Designing a minibinder for a flavodoxin-like domain

A surface that mixes charged side chains, exposed backbone and scattered nonpolar groups poses a chemical problem: a binder must cover it while replacing the hydrogen bonds that water supplied. The target here, the flavodoxin-like domain of putative diflavin flavoprotein A 2 from Thermosynechococcus vestitus, presented such a surface.

Target sequence: VALFYASAYGNTAILANAIAQGLTAAGVQVEAVNCETTPPAEMQALIHSSDGFIIGSPTLGGHMPTQVQTALGFILAEGSQTKLAGVFGSYGWSGEAIDDIEQKLLDAGYTLGFETLRVKFTPTATDLEKCQIAANEFAQALK

Starting binder, 63 residues: QPPPRTRRYYRARRRAAYLLRLLRRGDLSEEVTEFVIRRLRKVVGDEEADRLVRAAERARRRQ

All structures and changes in binding described here were computed, and none was measured. Each round altered the best design so far, called the incumbent. Mutations always refer to the binder, which met the target through its first two helices.

1. R15A shortened a helix 1 arginine that formed a salt bridge with target E137, hydrogen-bonded to the backbone of L112 and G113, and lay against A141. The variant behaved as an improved binder in the prediction and became the incumbent. A15 still touched target E137, while binder R39 gained a hydrogen bond to the target backbone at L112, binder R14 gained one at A141, and binder V36 met target I133. Removing the long side chain probably let its neighbors settle closer.

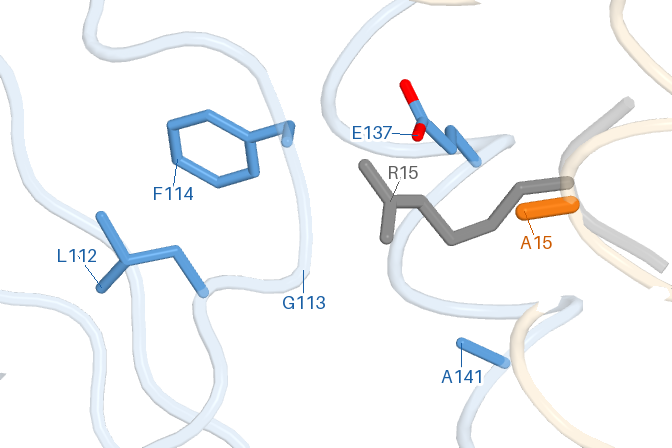
R15A beside target L112, G113, E137 and A141, with the old side chain gray, the new one orange and target residues blue. In every panel, a dashed line is a polar contact in that particular model; the text counts only contacts that most of the models share.

2. F35M replaced a helix 2 ring that rested on target E115, L117 and K130. Predicted association was strongly disfavored relative to the incumbent, and F35 stayed. No reliable bound arrangement emerged. A flexible methionine may have been unable to cover the leucine and the neighboring side-chain carbons as a flat ring did.

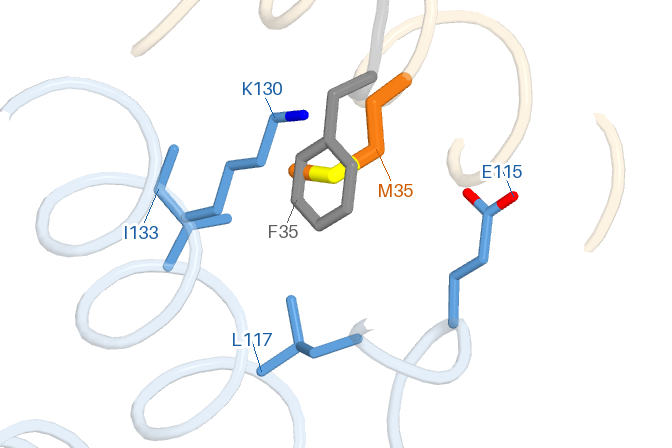
F35M with target E115, L117, K130 and I133.

3. Y18F removed the hydroxyl from a helix 1 ring lying across target I133, N136, E137 and Q140, while R62A changed a helix 3 residue with no lasting target contact. With both adopted, the target was expected to be held more tightly, and both were carried forward. F18 kept the same partners and A62 found none, so the contacts did not explain the gain or assign it to either mutation.

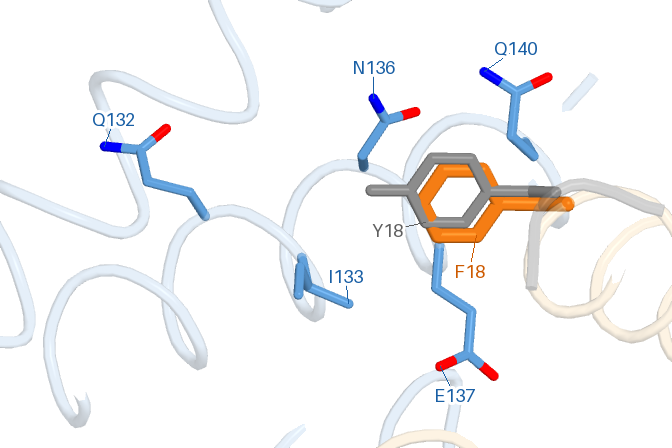
Y18F with target I133, N136, E137 and Q140.

4. R5G removed a loop side chain that did not consistently reach the target. Against the incumbent, it was predicted to give a better binder, and it was kept. Glycine made no steady contact either. Greater backbone freedom or reduced positive charge might have helped, but the interface offered no explanation.

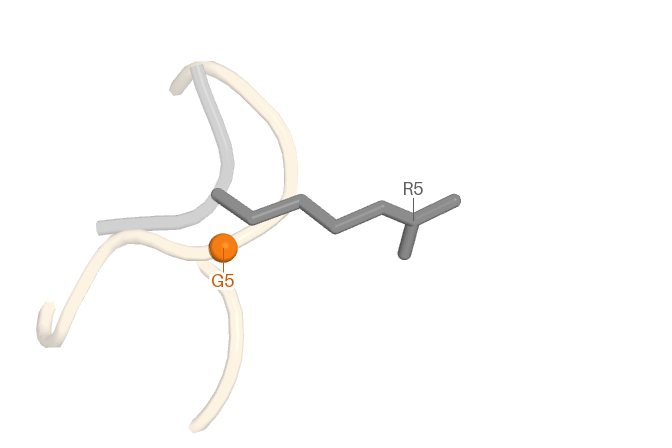
R5G, with no target residue near enough to draw.

5. R11K and F18Y came together in helix 1. R11 had hydrogen-bonded to the backbone of target T82 and touched L84 and A141, while binder F18 covered target I133, N136, E137 and Q140. The modelled complex was far less stable, and neither mutation was kept. K11 engaged only target A141, and Y18 only target I133 and N136. Binder R8 lost its hydrogen bonds and A15 its contact, although F35 gained target I133. Helix 1 had probably shifted, and either mutation could have been responsible.

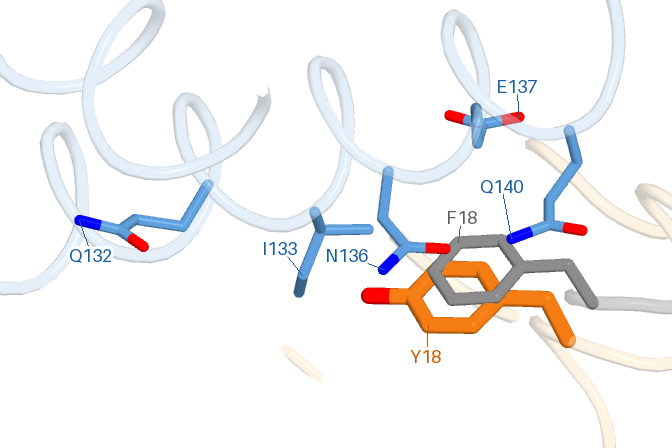
F18Y with target I133, N136, E137 and Q140.

6. F35M was tried on the updated incumbent, whose ring still lay against target E115, L117 and K130. The variant behaved as a severely compromised binder in the calculation and was dropped. Again it could not be placed with confidence, suggesting that the intervening mutations had not eased the dependence on phenylalanine.

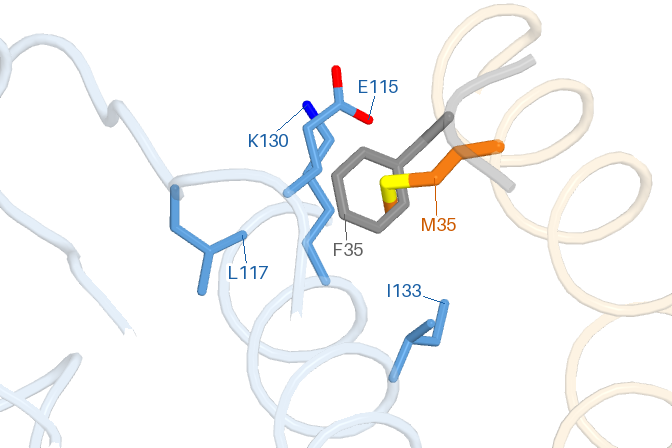
F35M beside target E115, L117, K130 and I133.

7. R14W and R21H replaced two helix 1 arginines. R14 had hydrogen-bonded to the backbone of target Q140 and leaned on K143, whereas binder R21 only grazed target Q140. Computed association was heavily disfavored, so the incumbent stood. The variant had no dependable bound structure. Losing the better-connected R14 seemed the likelier cause, though neither mutation was tested alone.

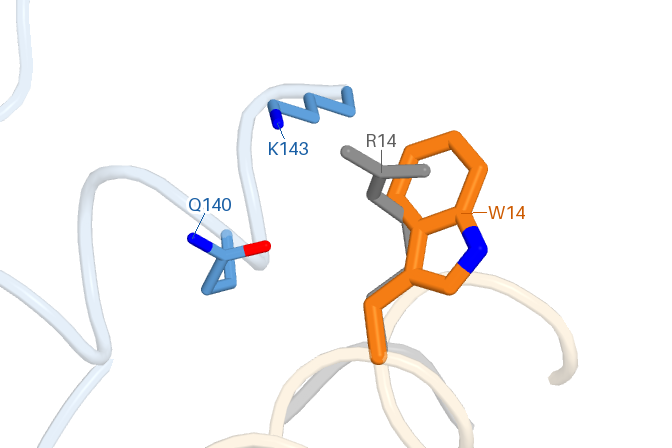
R14W with target Q140 and K143.

8. L22F enlarged a helix 1 leucine that sat on target I133. With this mutation, the target was expected to be held much more weakly, and leucine was retained. F22 still reached target I133, but binder F18 lost that contact, binder L19 left target E137, and binder E31 came near the like charge of target D127. The larger side chain may have crowded its neighbors out of position.

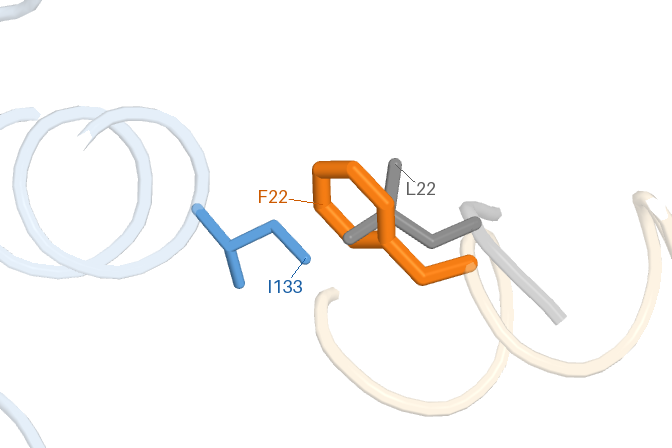
L22F with target I133.

9. V32P, F35S, R39S and K42H changed the contact face of helix 2. V32 had touched target E129, and F35 target E115, L117 and K130, while binder R39 and K42 formed salt bridges with target E137 and E115, respectively. The set was predicted to leave a far poorer binder and was discarded. No credible complex was found. Proline could have distorted the helix while the other mutations removed packing and charge pairing, but these effects could not be separated.

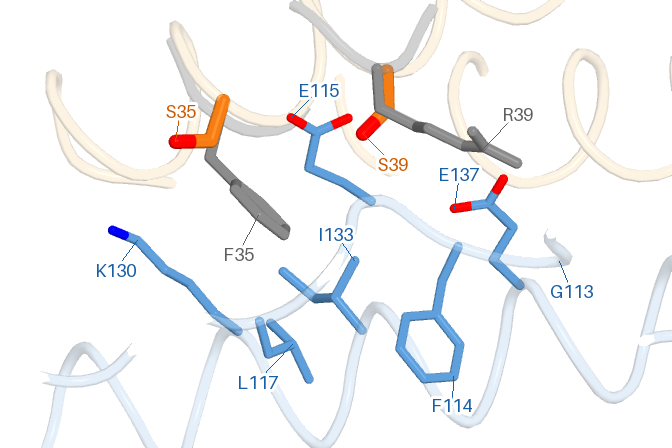
R39S and F35S laid onto the earlier design's pose, near target F114, E115, L117, K130 and E137.

10. R39K kept the charge of a helix 2 residue that paired with target E137, lay against F114 and E115, and hydrogen-bonded to the L112 backbone. The complex was computed to be much less stable, and R39 stayed. The variant's placement was uncertain. Charge alone appeared insufficient, perhaps because arginine's broad guanidinium group could span partners that lysine's single amine could not.

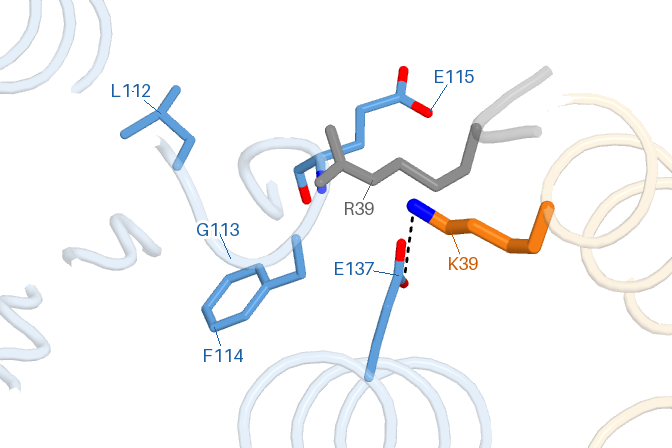
R39K with target L112, F114, E115 and E137.

11. F18Y, D27G, V43L and V44L were introduced together. F18 had covered target I133, N136, E137 and Q140. In the binder, V43 of helix 2 only brushed target E137, and neighboring V44 and loop residue D27 had no persistent target contact. The variant behaved as an improved binder in the prediction, and all four mutations entered the incumbent. Their own contacts were unchanged, while binder R7 gained target T82 and binder L19 lost target E137. Altered loop geometry or helix packing might have helped, but no single mutation could be credited. That tyrosine was tolerated here cast suspicion on R11K in round 5.

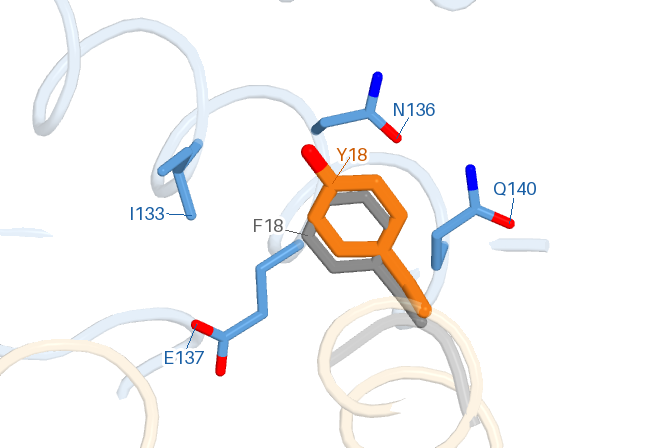
F18Y beside target I133, N136, E137 and Q140.

12. R11H replaced the helix 1 arginine that now hydrogen-bonded to the target backbone at both T82 and A141. Predicted association was disfavored relative to the incumbent, which was retained. Histidine kept the bond to target A141 and touched L84 but missed T82, and binder E31 approached the similarly charged target D127. Histidine was probably too short to link both backbone sites.

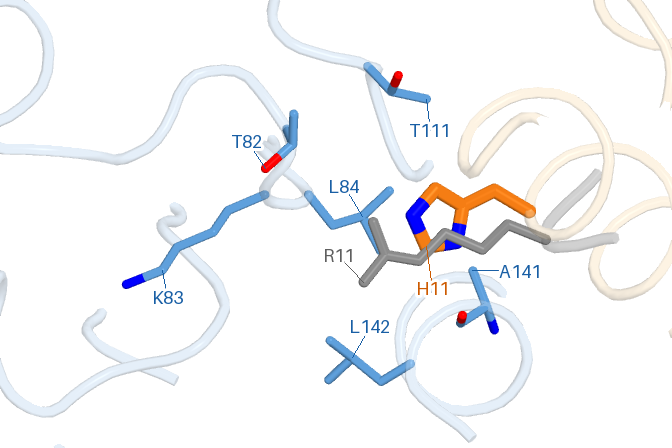
R11H with target T82, L84 and A141.

13. R7A trimmed a helix 1 arginine resting against target T82. The target was expected to be held about equally tightly, and the incumbent kept R7. Alanine made no lasting contact, which suggested that this peripheral interaction contributed little.

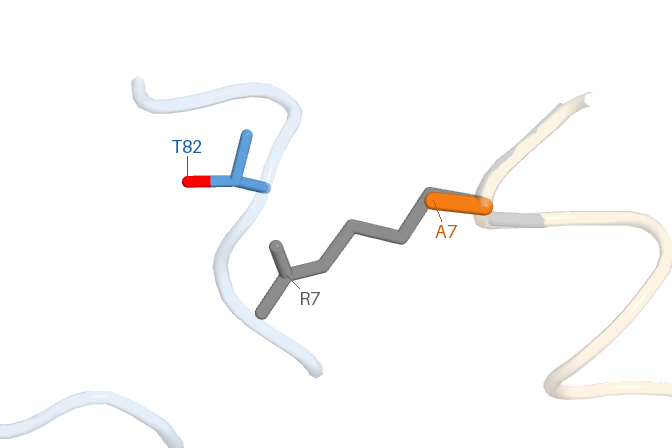
R7A with target T82.

14. Y18L put a branched aliphatic side chain in place of the helix 1 ring spanning target I133, N136, E137 and Q140. It was predicted to make a much poorer binder and was not kept. Leucine retained the polar partners but lost target I133. Binder R7 also left target T82, and binder E31 neared target D127. An aromatic ring's reach seemed necessary to cover this stretch of target helix.

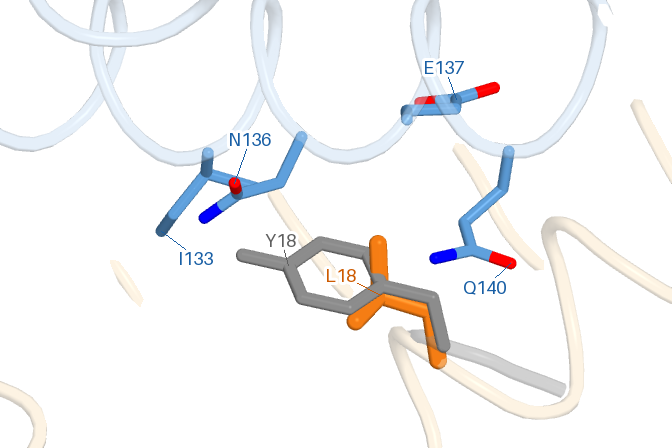
Y18L with target I133, N136, E137 and Q140.

15. F35Q placed a polar amide where the helix 2 ring had met target E115, L117 and K130. The modelled complex was far less stable, and F35 remained. No trustworthy binding geometry resulted. Like methionine, glutamine probably lacked the broad, rigid nonpolar face suited to this patch.

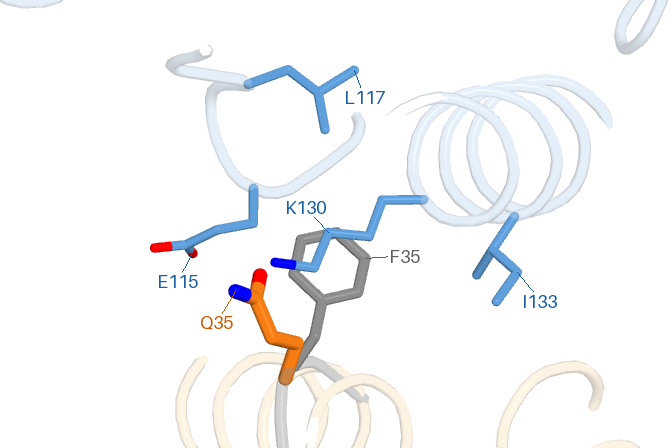
F35Q laid onto the earlier design's pose, with target E115, L117, K130 and I133.

16. S29P changed a loop serine with no regular target partner, and F35M again replaced the ring on target E115, L117 and K130. The variant behaved as a badly compromised binder in the calculation and was set aside. Its position on the target was unresolved. Whatever proline did to the loop, it did not rescue F35M.

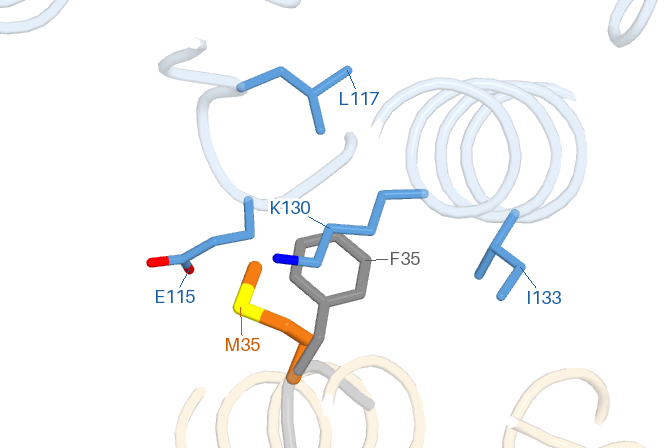
F35M laid onto the earlier design's pose, with target E115, L117, K130 and I133.

17. R11I removed the side chain bonding to the target backbone at T82 and A141, and F35Q removed the ring on target E115, L117 and K130. Computed association was strongly disfavored, and neither was adopted. No convincing complex formed. F35Q alone had already caused a large predicted loss, so the effect of isoleucine remained unknown.

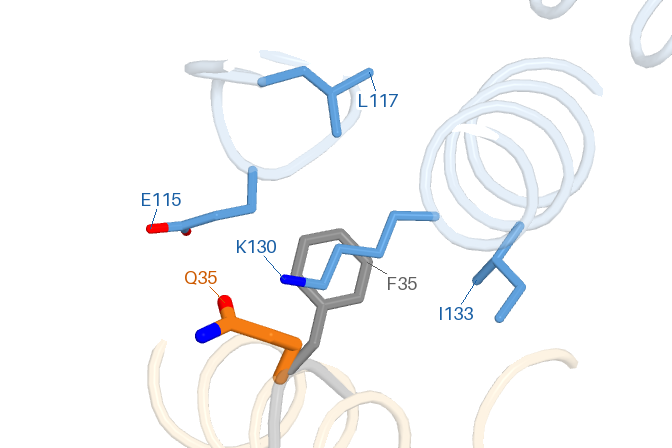
F35Q laid onto the earlier design's pose, beside target E115, L117, K130 and I133.

18. R8T, A15Q, V32T and F35L altered both contact helices. R8 had hydrogen-bonded to target T111 and the G109 backbone, A15 had touched target E137, V32 target E129, and F35 target E115, L117 and K130. The target was expected to be held far more weakly, and the incumbent stood. The variant could not be positioned reliably. Loss of the ring fitted earlier results, although lost hydrogen bonds or renewed bulk at binder position 15 could also have contributed.

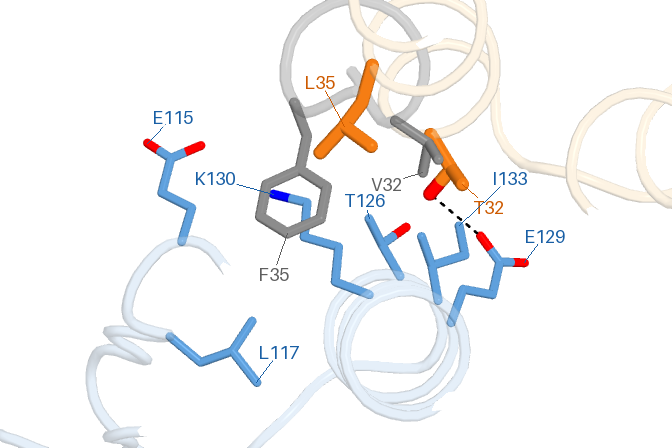
V32T and F35L with target E115, L117, E129 and K130.

The best design was the incumbent from round 11, carrying R5G, R15A, D27G, V43L, V44L and R62A, with position 18 back at tyrosine. It was predicted to bind far better than the start, and its interface was modelled with confidence.

Final sequence: QPPPGTRRYYRARRAAAYLLRLLRRGGLSEEVTEFVIRRLRKLLGDEEADRLVRAAERARRAQ

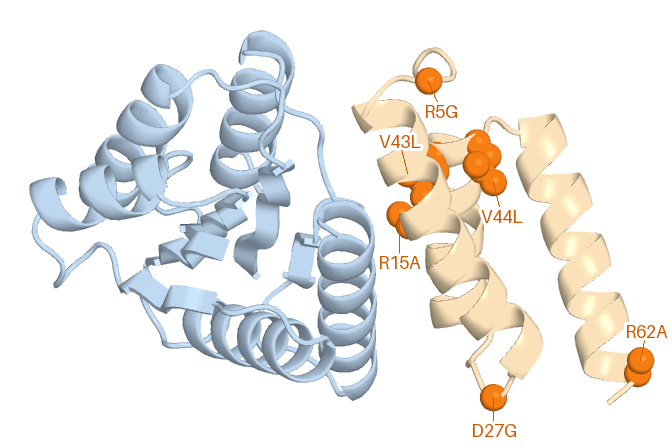
The final complex, with the target pale blue, the binder pale orange and side chains that differ from the start as orange spheres.

On binder helix 1, the predictions favored a small residue at 15, an aromatic ring at 18 along the target helix, and leucine over phenylalanine at 22, against target I133. They favored arginine at 11 for reaching the target backbone. Binder R8 and R14 made similar bonds but were never tested alone.

On helix 2, they favored phenylalanine at 35, lying on target E115, L117 and K130, and arginine at 39, linking target E137 to the L112 backbone. Salt bridges from binder E31 to target K130 and from binder K42 to target E115 flanked this pair, though their separate worth was unknown. The changes to avoid were extra bulk at 15 or 22, loss of the ring at 18 or 35, and shorter substitutes for arginine at 11 or 39, even ones that kept the charge.